Nanobody replacements against a Lar family restriction alleviation protein

The starting design is a 116-residue nanobody set against the helices and strands of a Lar family restriction alleviation protein from Enterobacterales, or possibly one domain of it. All structures and binding effects described here are computed, and none comes from a measurement.

Target sequence: MNSLTYLEWMKHLPKDDGSYSSCECPACGKKGLSYQYFGFDNGDIGWKVIWCETCKSGVKISRTKILEGASRLIDFQEQERFFETKPELKLIV

Starting nanobody: QVQLVESGGGLVRTGGSLRLSCAASGSGSDIFWAKWYRQAPGLQREWIATIEPSGKTTYASSVEGRFTGSRENEETVYLYLNNLEPEDTAVYYCEVRSLILGRSYWGQGTQVTVSS

Structure prediction before any mutation:
Amino acid sequence: MNSLTYLEWMKHLPKDDGSYSSCECPACGKKGLSYQYFGFDNGDIGWKVIWCETCKSGVKISRTKILEGASRLIDFQEQERFFETKPELKLIV
Amino acid sequence: QVQLVESGGGLVRTGGSLRLSCAASGSGSDIFWAKWYRQAPGLQREWIATIEPSGKTTYASSVEGRFTGSRENEETVYLYLNNLEPEDTAVYYCEVRSLILGRSYWGQGTQVTVSS
């Protein structure tokens, strides 16, 4: 169970995405956070999720600039498939 | 802990309009996507609209041009029913997907009755 608040997640996250893989999970302390960007359309504003591969705790950031060159899911069916393949994620928003 | 409440149904004359609401509350009140369905007595539940995370909405051909779905925010969506006909009489249901819960769930439905 993800018992952290959104603000507690934000305090622990590094500022740049390149540091997530070396970041300790604020819920379990294990190193290694993953992330995925999602688009609303073809614009550069979207949303993302960040989660721990060990304990599956994570957070959704509802509005963020998508970094140039970053992989993103825009297609609704691909977005749905992403979450269907990860039923163990325990996200807060 | 989670609640999904459809509301806004009622009795209306042919040609009338209604606005249905689907509001989520509790732990799981985030609406990733929402789908509207309806079910007349003795018939199978019929999909009528999908509201995507972006707010983009798609419709079944039986209601396209008459019904409009919209997203108010991450906890509430609407379905506007215009130019209603007696064959639109049904219980209308909302199904939502929650990323917090990691699943979809349904409300109890709201009755729409269209009289001649």
């Amino acid at each position: 169970m993800n018992s952290l608040t959104y603000l507690e997640w934000m305090k622990h996250l590094p500022k740049d995405d390149g540091s997530y893989s070396s970041c300790e999970c604020p819920a379990c302390g294990k190193k290694g956070l993953s992330y995925q960007y999602f688009g609303f359309d073809n614009g550069d504003i979207g949303w993302k999720v960040i989660w721990c591969e060990t304990c599956k705790s994570g957070v959704k950031i509802s509005r963020t600039k998508i970094l140039e060159g970053a992989s993103r899911l825009i297609d609704f069916q691909e977005q749905e498939r992403f979450f269907e393949t990860k039923p163990e994620l325990k996200l807060i928003v | 802990q989670v609640q999904l409440v459809e509301s806004g149904g009622g009795l209306v004359r042919t040609g009338g309009s209604l606005r249905l609401s689907c509001a989520a509350s509790g732990s799981g009140s985030d609406i990733f996507w929402a789908k509207w369905y309806r079910q007349a007595p003795g018939l199978q539940r019929e999909w009528i609209a999908t509201i995507e995370p972006s707010g983009k909405t798609t419709y079944a051909s039986s209601v396209e041009g008459r019904f409009t779905g919209s997203r108010e925010n991450e906890e509430t969506v609407y379905l506007y029913l215009n130019n209603l006909e007696p064959e639109d009489t049904a219980v209308y249901y909302c199904e939502v997907r929650s990323l917090i819960l990691g699943r979809s769930y349904w409300g109890q439905g709201t009755q729409v009755t269209v009289s001649s």

Numbering is sequential along each chain and follows no antibody scheme. In the binder's CDR1, Phe32 lies against target Trp47, Gln79 and Phe83, while Trp33 meets target Phe76 and hydrogen-bonds to target Glu80. Glu52 and Pro53 of CDR2 also rest on target Phe76. In CDR3, Arg97 forms a salt bridge with target Glu80, Leu99 contacts target Trp47 and Phe83, and Ile100 meets target Val93. The binder's framework adds Glu74, which pairs with target Lys60 and hydrogen-bonds to target Ser62.

Each candidate makes replacements in the template, meaning the best design so far, and is compared with it.

1. Q: Is this binder improved by Phe32Tyr + Arg97Gly + Leu99Thr? A: It appears not; predicted binding worsens greatly. The candidate cannot be placed on the target with confidence. CDR1 position 32 gains a hydroxyl beside target Trp47 and Phe83, CDR3 position 99 offers those rings a shorter, polar side chain, and glycine cannot pair with target Glu80. Any of these could be responsible.

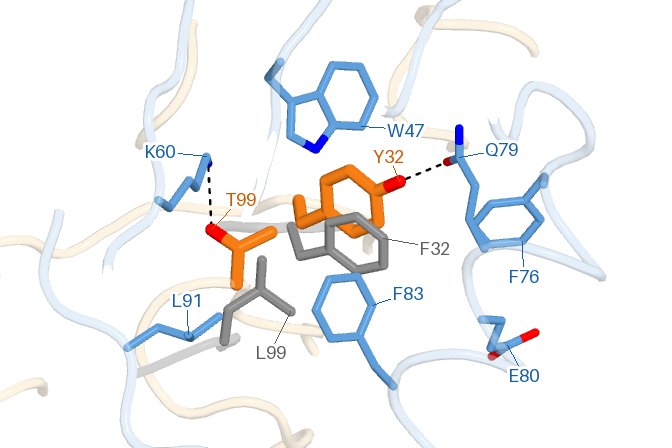
Phe32Tyr + Leu99Thr near target Trp47, Gln79 and Phe83, with old side chains gray, new ones orange and target residues blue. Here and below, any dashes link polar atoms that lie close in one sampled model; the description keeps to bonds found in a majority of the models.

2. Q: Is the Arg97Leu + Ile100Pro + Arg103Glu candidate worse at binding than the template? A: Yes, it is predicted to be far worse. No reliable bound arrangement emerges. In CDR3, leucine removes the charge facing target Glu80, proline constrains the backbone beside target Val93, and position 103, which had no lasting contact, reverses its charge. Their separate effects are unknown.

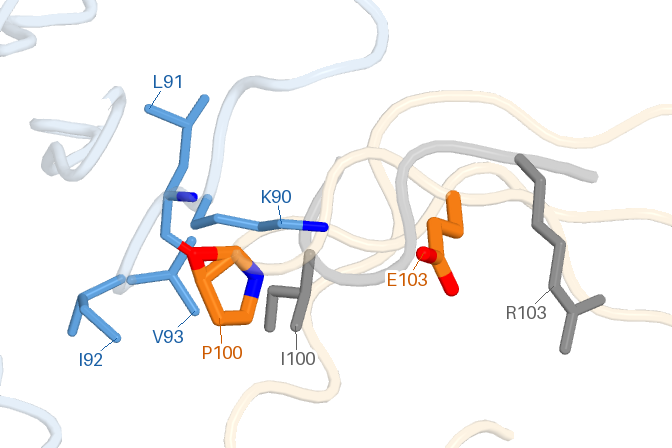
Ile100Pro + Arg103Glu beside target Lys90, Leu91, Ile92 and Val93.

3. Q: Assume Glu52Lys + Pro53Val + Leu99Trp were introduced. Is binding predicted to drop? A: Yes, it is predicted to drop steeply. The binder's position becomes uncertain. Both CDR2 residues that rested on target Phe76 change, and a bulky indole replaces the CDR3 leucine against target Trp47 and Phe83. Crowding there is plausible, but the CDR2 replacements could matter as much.

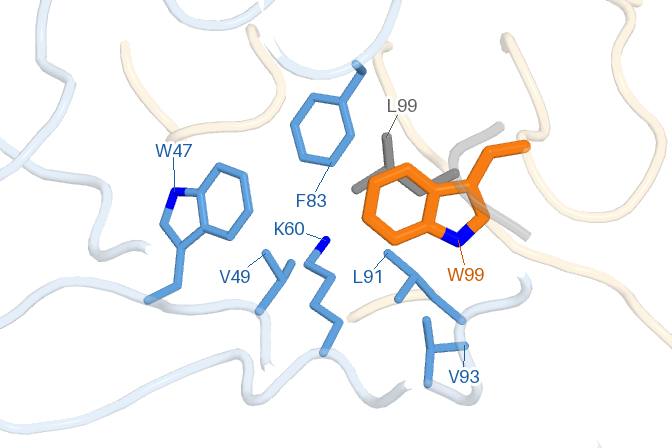
Leu99Trp with target Trp47, Lys60, Phe83 and Leu91.

4. Q: Would Pro53Met + Ser54Gly hurt the binder's grip? A: No, it is expected to improve it. In CDR2, Pro53 lay against target Phe76, whereas Met53 reaches target Trp47 and Lys60. A flexible, nonpolar side chain may suit the indole and the lysine's hydrocarbon stem. Gly54 only grazes target Phe40, as serine did, but could help the loop adjust, so the credit stays with the pair. Both are carried forward.

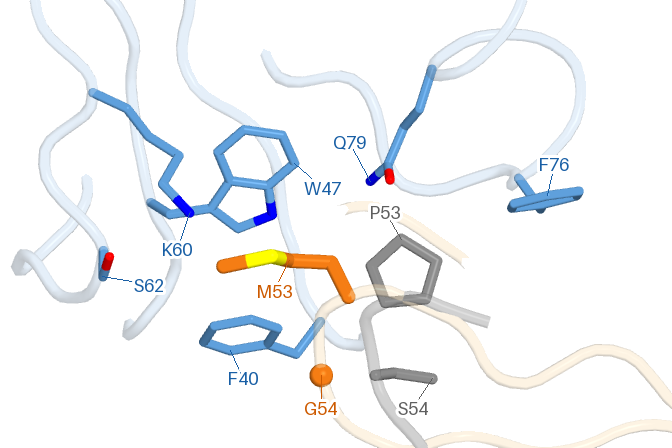
Pro53Met + Ser54Gly among target Phe40, Trp47, Lys60 and Phe76.

5. Q: Could you tell me whether Asp30Pro + Lys35Arg improves affinity? A: No, predicted affinity falls sharply. The candidate has no dependable placement. In CDR1, Asp30 only brushed target Val93 and Lys35 had no stable contact, so the old contacts do not explain the loss. Proline might distort the loop that presents the binder's Phe32 and Trp33.

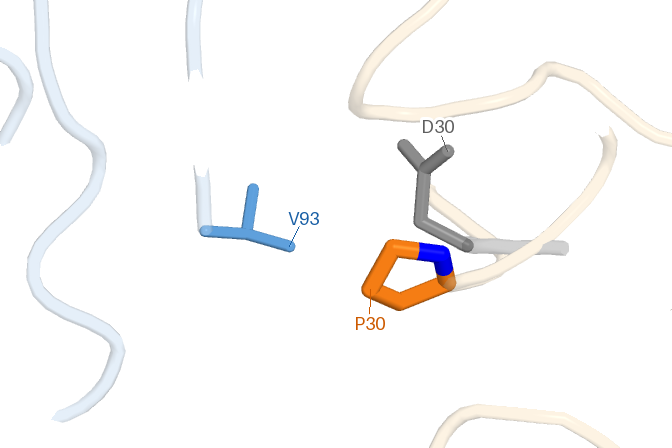
Asp30Pro near target Val93, with the candidate laid onto the earlier design's pose.

6. Q: Is this binder improved by Asp30Asn + Phe32Leu? A: It appears not; modelled binding worsens. In CDR1, Asn30 gains a hydrogen bond to target Lys60 and sits closer against target Val93. Leu32 keeps target Trp47 and Phe83 but loses target Gln79. Elsewhere, binder Leu99 reaches target Lys60 and binder Thr50 leaves target Phe76. Leucine may fill the ring's space incompletely, though the lost charge at position 30 could also count.

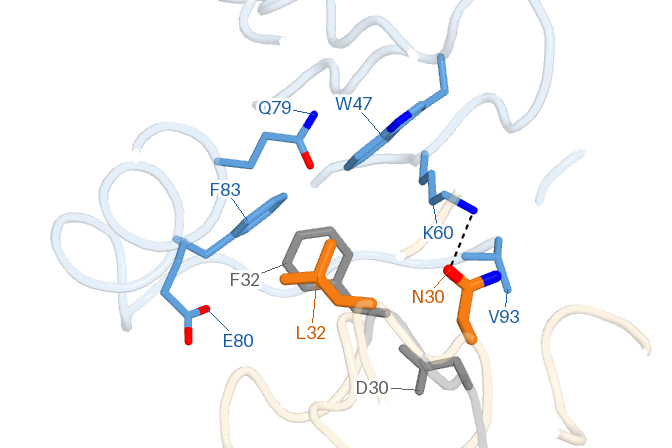
Asp30Asn + Phe32Leu with target Trp47, Lys60, Gln79, Phe83 and Val93.

7. Q: Is the Ile100Thr candidate worse at binding than the template? A: No, it is predicted to be better. At this CDR3 position isoleucine met only target Val93, while threonine also meets target Ile92, and the binder's Leu99 gains contact with target Trp47. The inference is that the loop settles better along the target's terminal strand, rather than that the site needs a small or polar residue. Thr100 joins the template.

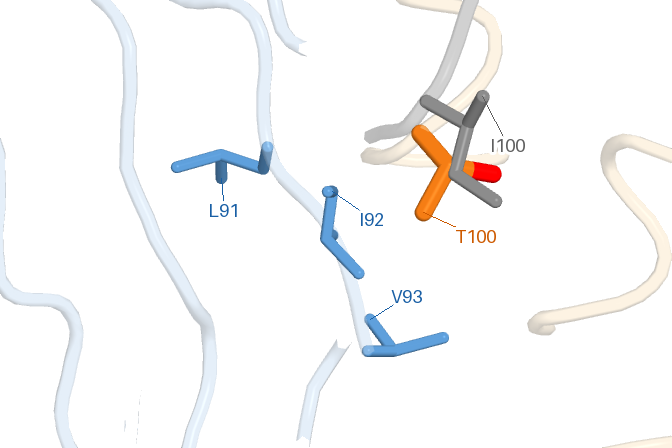
Ile100Thr beside target Leu91, Ile92 and Val93.

8. Q: Assume Gly102Tyr were introduced. Is binding predicted to drop? A: Yes, it is predicted to drop a long way. Gly102 in CDR3 had no lasting contact. Tyrosine lies against target Phe83 and Glu84 on a helix, and binder Met53 gains contact with target Lys60. These added contacts do not explain the loss. Giving up glycine's flexibility may be costly in this version of the loop.

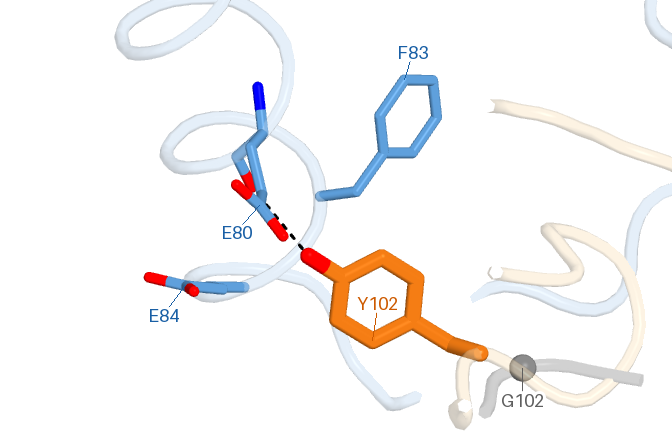
Gly102Tyr near target Glu80, Phe83 and Glu84.

9. Q: Would Phe32Val + Glu52Leu hurt the binder's grip? A: Yes, it is expected to weaken binding severely. No trustworthy complex results. Valine in CDR1 is probably too short to span target Trp47, Gln79 and Phe83 as the ring did. Leucine in CDR2 also removes a polar group beside target Phe76, so neither replacement can be blamed alone.

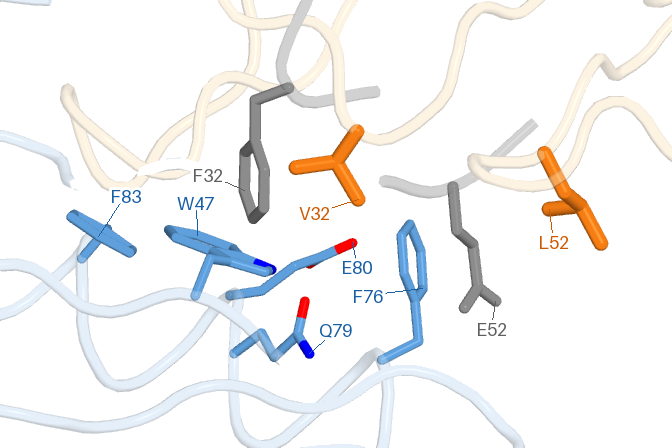
Phe32Val + Glu52Leu with target Trp47, Phe76, Gln79 and Phe83.

10. Q: Could you tell me whether Gly54Arg improves affinity? A: No, predicted affinity drops. Arginine in CDR2 rests on target Phe40, which glycine only skimmed. Binder Lys35, Arg97 and Leu99 gain contacts with target Glu80, the Phe83 backbone and Lys60, respectively. However, binder Phe32 leaves target Gln79, binder Trp33 loses its hydrogen bond to target Glu80, and binder Glu74 loses its salt bridge to target Lys60. The long side chain seems to shift the interface unfavorably.

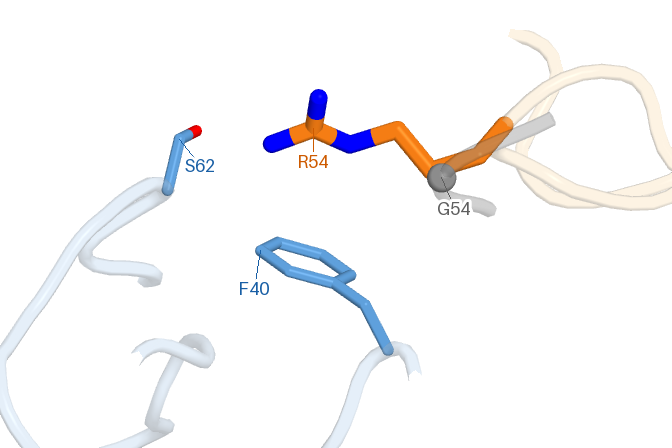
Gly54Arg beside target Phe40 and Ser62.

11. Q: Is this binder improved by Glu52Gln + Arg97Lys? A: It appears so, by prediction. Gln52 in CDR2 keeps the contact with target Phe76. In CDR3, Arg97 by now only skirts target Glu80, Phe83 and Glu84, and lysine makes no persistent contact. Binder Met53 gains target Phe40, while binder Glu74 loses its hydrogen bond to target Ser62. A neutral amide may suit this acidic helix better than a carboxylate, but neither replacement is isolated. Both are kept.

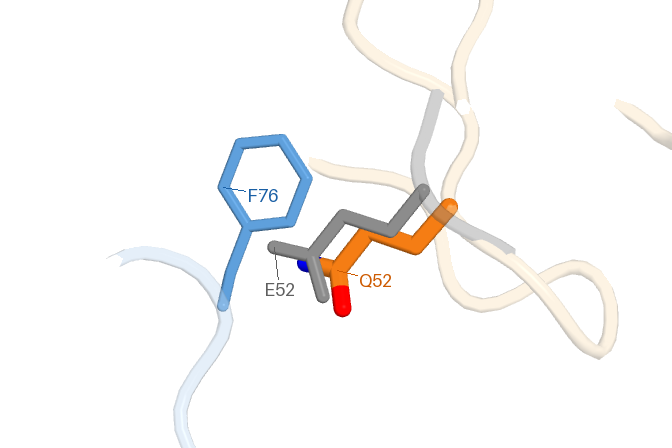
Glu52Gln next to target Phe76.

12. Q: Is the Met53Trp candidate worse at binding than the template? A: Yes, it is predicted to be much worse. Tryptophan in CDR2 keeps methionine's contacts with target Phe40 and Trp47 and adds target Lys60 and Ser62. Yet binder Phe32 loses target Gln79 and Glu80, and the salt bridge from binder Glu74 to target Lys60 disappears. The rigid indole probably gains its contacts by displacing more useful ones.

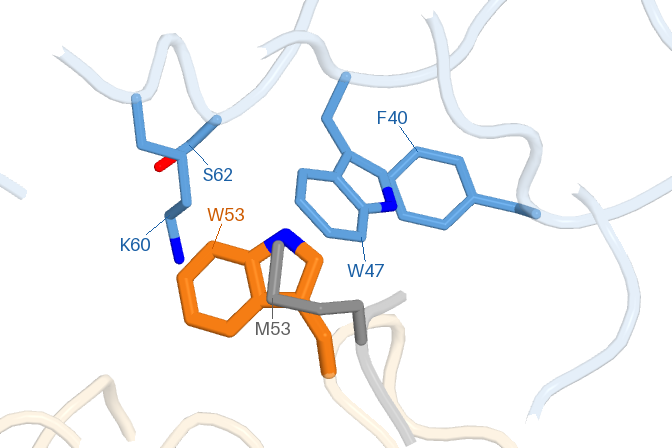
Met53Trp among target Phe40, Trp47, Lys60 and Ser62.

13. Q: Assume Thr100Phe + Leu101Arg were introduced. Is binding predicted to drop? A: Yes, a large drop is predicted. The candidate finds no convincing position on the target. In CDR3, Thr100 lay against target Ile92 and Val93, and Leu101 had no regular partner. The loop as it stands may not accommodate the larger side chains, but there are no new contacts from which to judge.

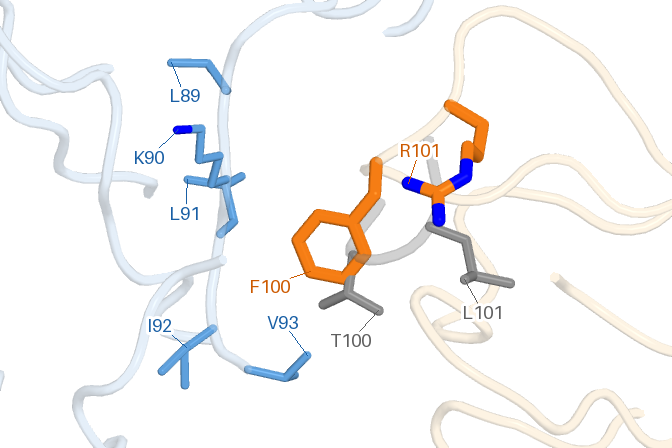
Thr100Phe + Leu101Arg along target residues Leu89 to Val93.

14. Q: Would Gln52Glu + Gly54Ser + Gly102Tyr hurt the binder's grip? A: Yes, it is expected to weaken binding greatly. The restored CDR2 residues, Glu52 and Ser54, meet target Phe76 and Phe40. Tyr102 reaches target Phe83, Glu84 and Pro87 and hydrogen-bonds to that glutamate's backbone, while binder Glu74 regains target Ser62. However, binder Met53 leaves target Phe40, and binder Thr100 leaves target Ile92 and Val93. CDR3 may be gaining the helix at the strand's expense.

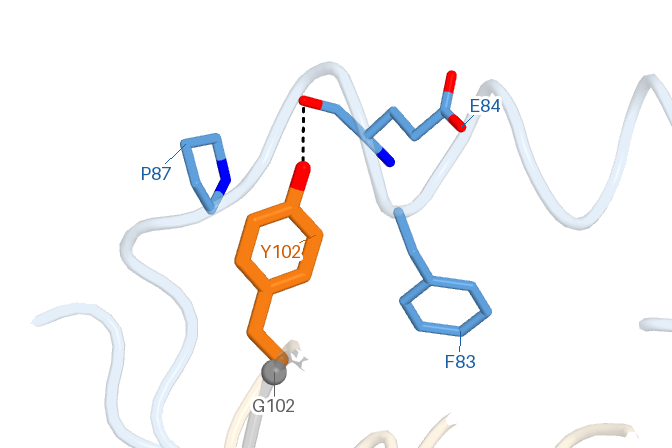
Gly102Tyr with target Phe83, Glu84 and Pro87.

15. Q: Could you tell me whether Thr100Phe + Leu101Arg + Gly102Tyr improves affinity? A: Yes, predicted affinity improves. In CDR3, Phe100 keeps target Ile92 and trades target Val93 for Lys90. Arg101 also meets that lysine and forms a backbone-to-backbone hydrogen bond with target Leu89. Tyr102 covers target Phe83, Glu84 and Pro87. Elsewhere, binder Asp30 gains a salt bridge to target Lys60, and binder Met53 moves from target Phe40 to Lys60 and Ser62. Only Tyr102 separates this candidate from candidate 13, yet it fared badly without these neighbors in candidates 8 and 14. The replacements seem to cooperate, letting the loop hold helix and strand together. All three enter the template.

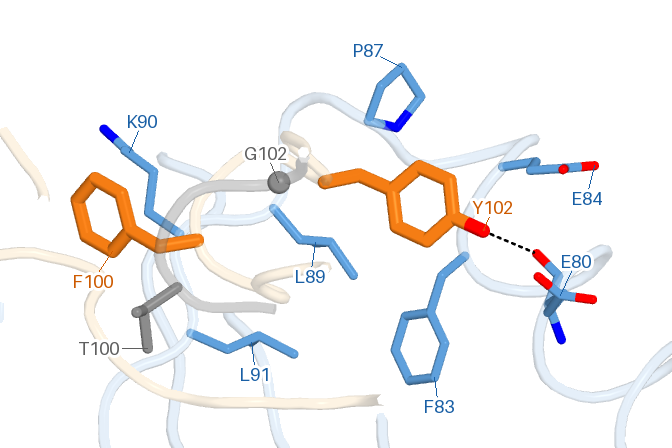
Thr100Phe + Gly102Tyr with target Phe83, Glu84, Pro87, Leu89 and Lys90.

16. Q: Is this binder improved by Ser27Ile + Thr50Trp + Leu99Tyr? A: It appears not; computed binding worsens markedly. No binding mode is well supported. Ser27 in CDR1 had no firm contact, but Thr50 in CDR2 lay against target Phe76. Leu99 in CDR3 fitted among target Trp47, Phe83 and Leu91, with a backbone hydrogen bond to the last. Large rings could crowd either site.

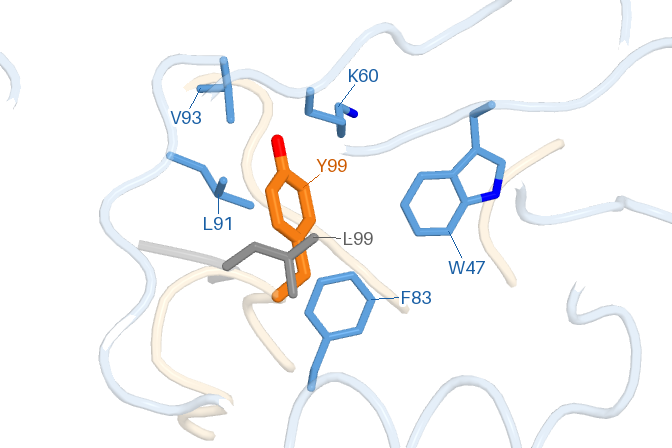
Leu99Tyr among target Trp47, Lys60, Phe83 and Leu91.

17. Q: Is the Asp30Tyr candidate worse at binding than the template? A: Yes, it is predicted to be far worse. Tyrosine in CDR1 keeps target Val93 and adds target Ile92, but gives up the salt bridge to target Lys60. Binder Leu99 moves from target Trp47 toward Lys60 and loses its backbone bond to target Leu91. Binder Met53 leaves target Ser62, while binder Glu74 gains target Val93. The ring apparently costs both a charge pair and the seating of CDR3.

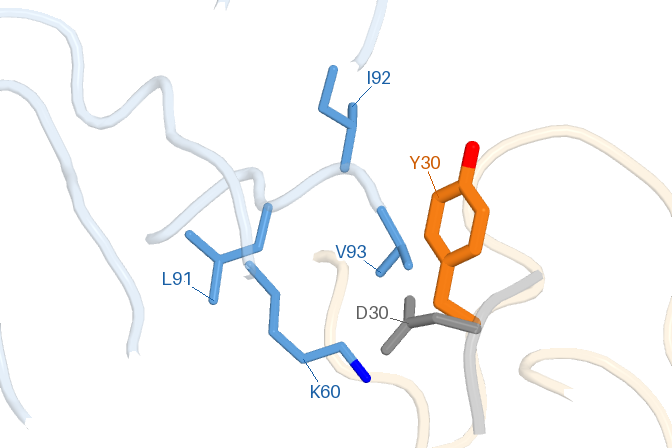
Asp30Tyr near target Lys60, Leu91, Ile92 and Val93.

18. Q: Assume Gly54Glu + Leu99Phe were introduced. Is binding predicted to drop? A: Yes, it is predicted to drop. Glu54 in CDR2 rests on target Phe40 and hydrogen-bonds to target Trp47. Phe99 in CDR3 keeps leucine's partners and adds target Lys60, but lacks the backbone bond to target Leu91. Binder Asp30 loses its salt bridge, and binder Met53 and Phe100 leave target Ser62 and Ile92, respectively. Added bulk at either position may unsettle the fit.

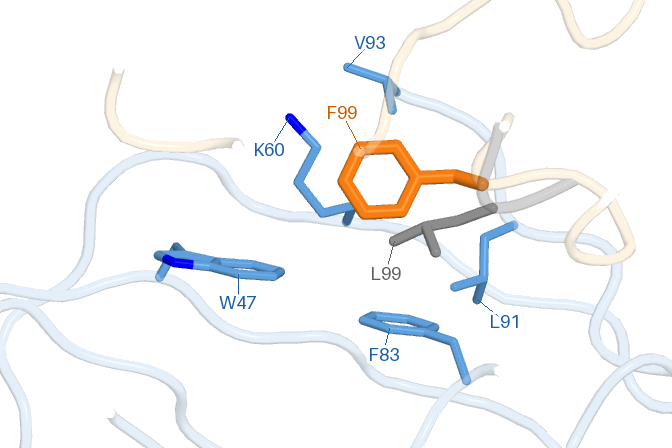
Leu99Phe with target Trp47, Lys60, Phe83 and Leu91.

19. Q: Would Phe32Arg + Tyr102Phe hurt the binder's grip? A: Yes, it is expected to weaken binding drastically. The complex can no longer be modelled with assurance. Arginine puts a charge where the CDR1 ring lay among target Trp47, Gln79, Glu80 and Phe83. In CDR3, position 102 loses only the hydroxyl from its ring beside target Phe83, Glu84 and Pro87. The first replacement is chemically harsher, but their effects are not separated.

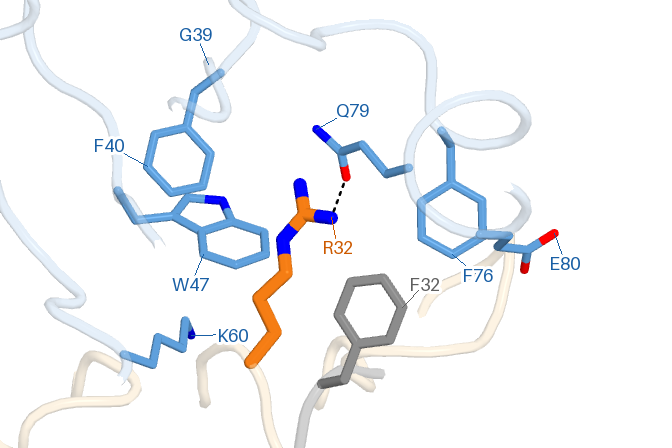
Phe32Arg near target Trp47, Phe76, Gln79 and Glu80.

The best design overall is candidate 15, which has a confidently modelled interface and is predicted to bind far better than the start. It carries Glu52Gln + Pro53Met + Ser54Gly + Arg97Lys + Ile100Phe + Leu101Arg + Gly102Tyr.

Final nanobody: QVQLVESGGGLVRTGGSLRLSCAASGSGSDIFWAKWYRQAPGLQREWIATIQMGGKTTYASSVEGRFTGSRENEETVYLYLNNLEPEDTAVYYCEVKSLFRYRSYWGQGTQVTVSS

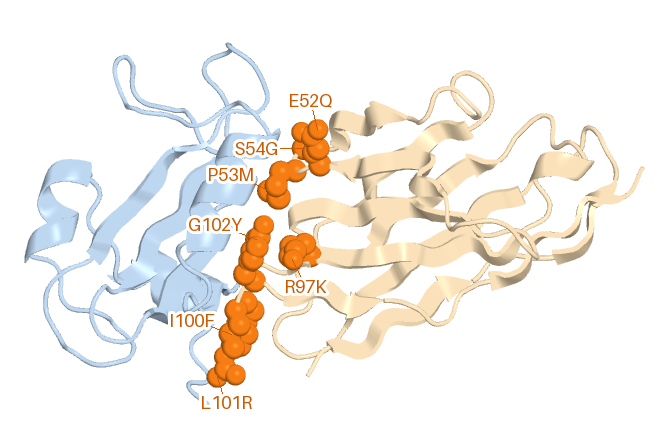
The whole final complex, with the target pale blue, the binder pale orange and the side chains that differ from the start as orange spheres.

What the predictions favor for this target is a close nonpolar fit around its Trp47 and Phe83, supplied by binder Phe32 and Leu99, with a flexible Met53 beside the indole. Every candidate altering position 32 or 99 fares worse, although always with other replacements present. Target Phe76 is covered by binder Trp33, Thr50 and Gln52, with Trp33 also hydrogen-bonding to target Glu80. Target Lys60 is best served by acidic partners, binder Asp30 and Glu74. The starting salt bridge from binder position 97 appears dispensable.

Along the target's terminal stretch, the predictions favor backbone hydrogen bonds from binder Leu99 and Arg101 to target Leu91 and Leu89, with aromatic rings at binder positions 100 and 102. Phe100, Arg101 and Tyr102 are best introduced together, since the partial sets tried fare badly. The predictions argue against a bulky ring at binder position 30 or 53 and a long, charged side chain in place of Gly54. Extra contacts are a poor guide when they displace the salt bridges and backbone bonds already in place.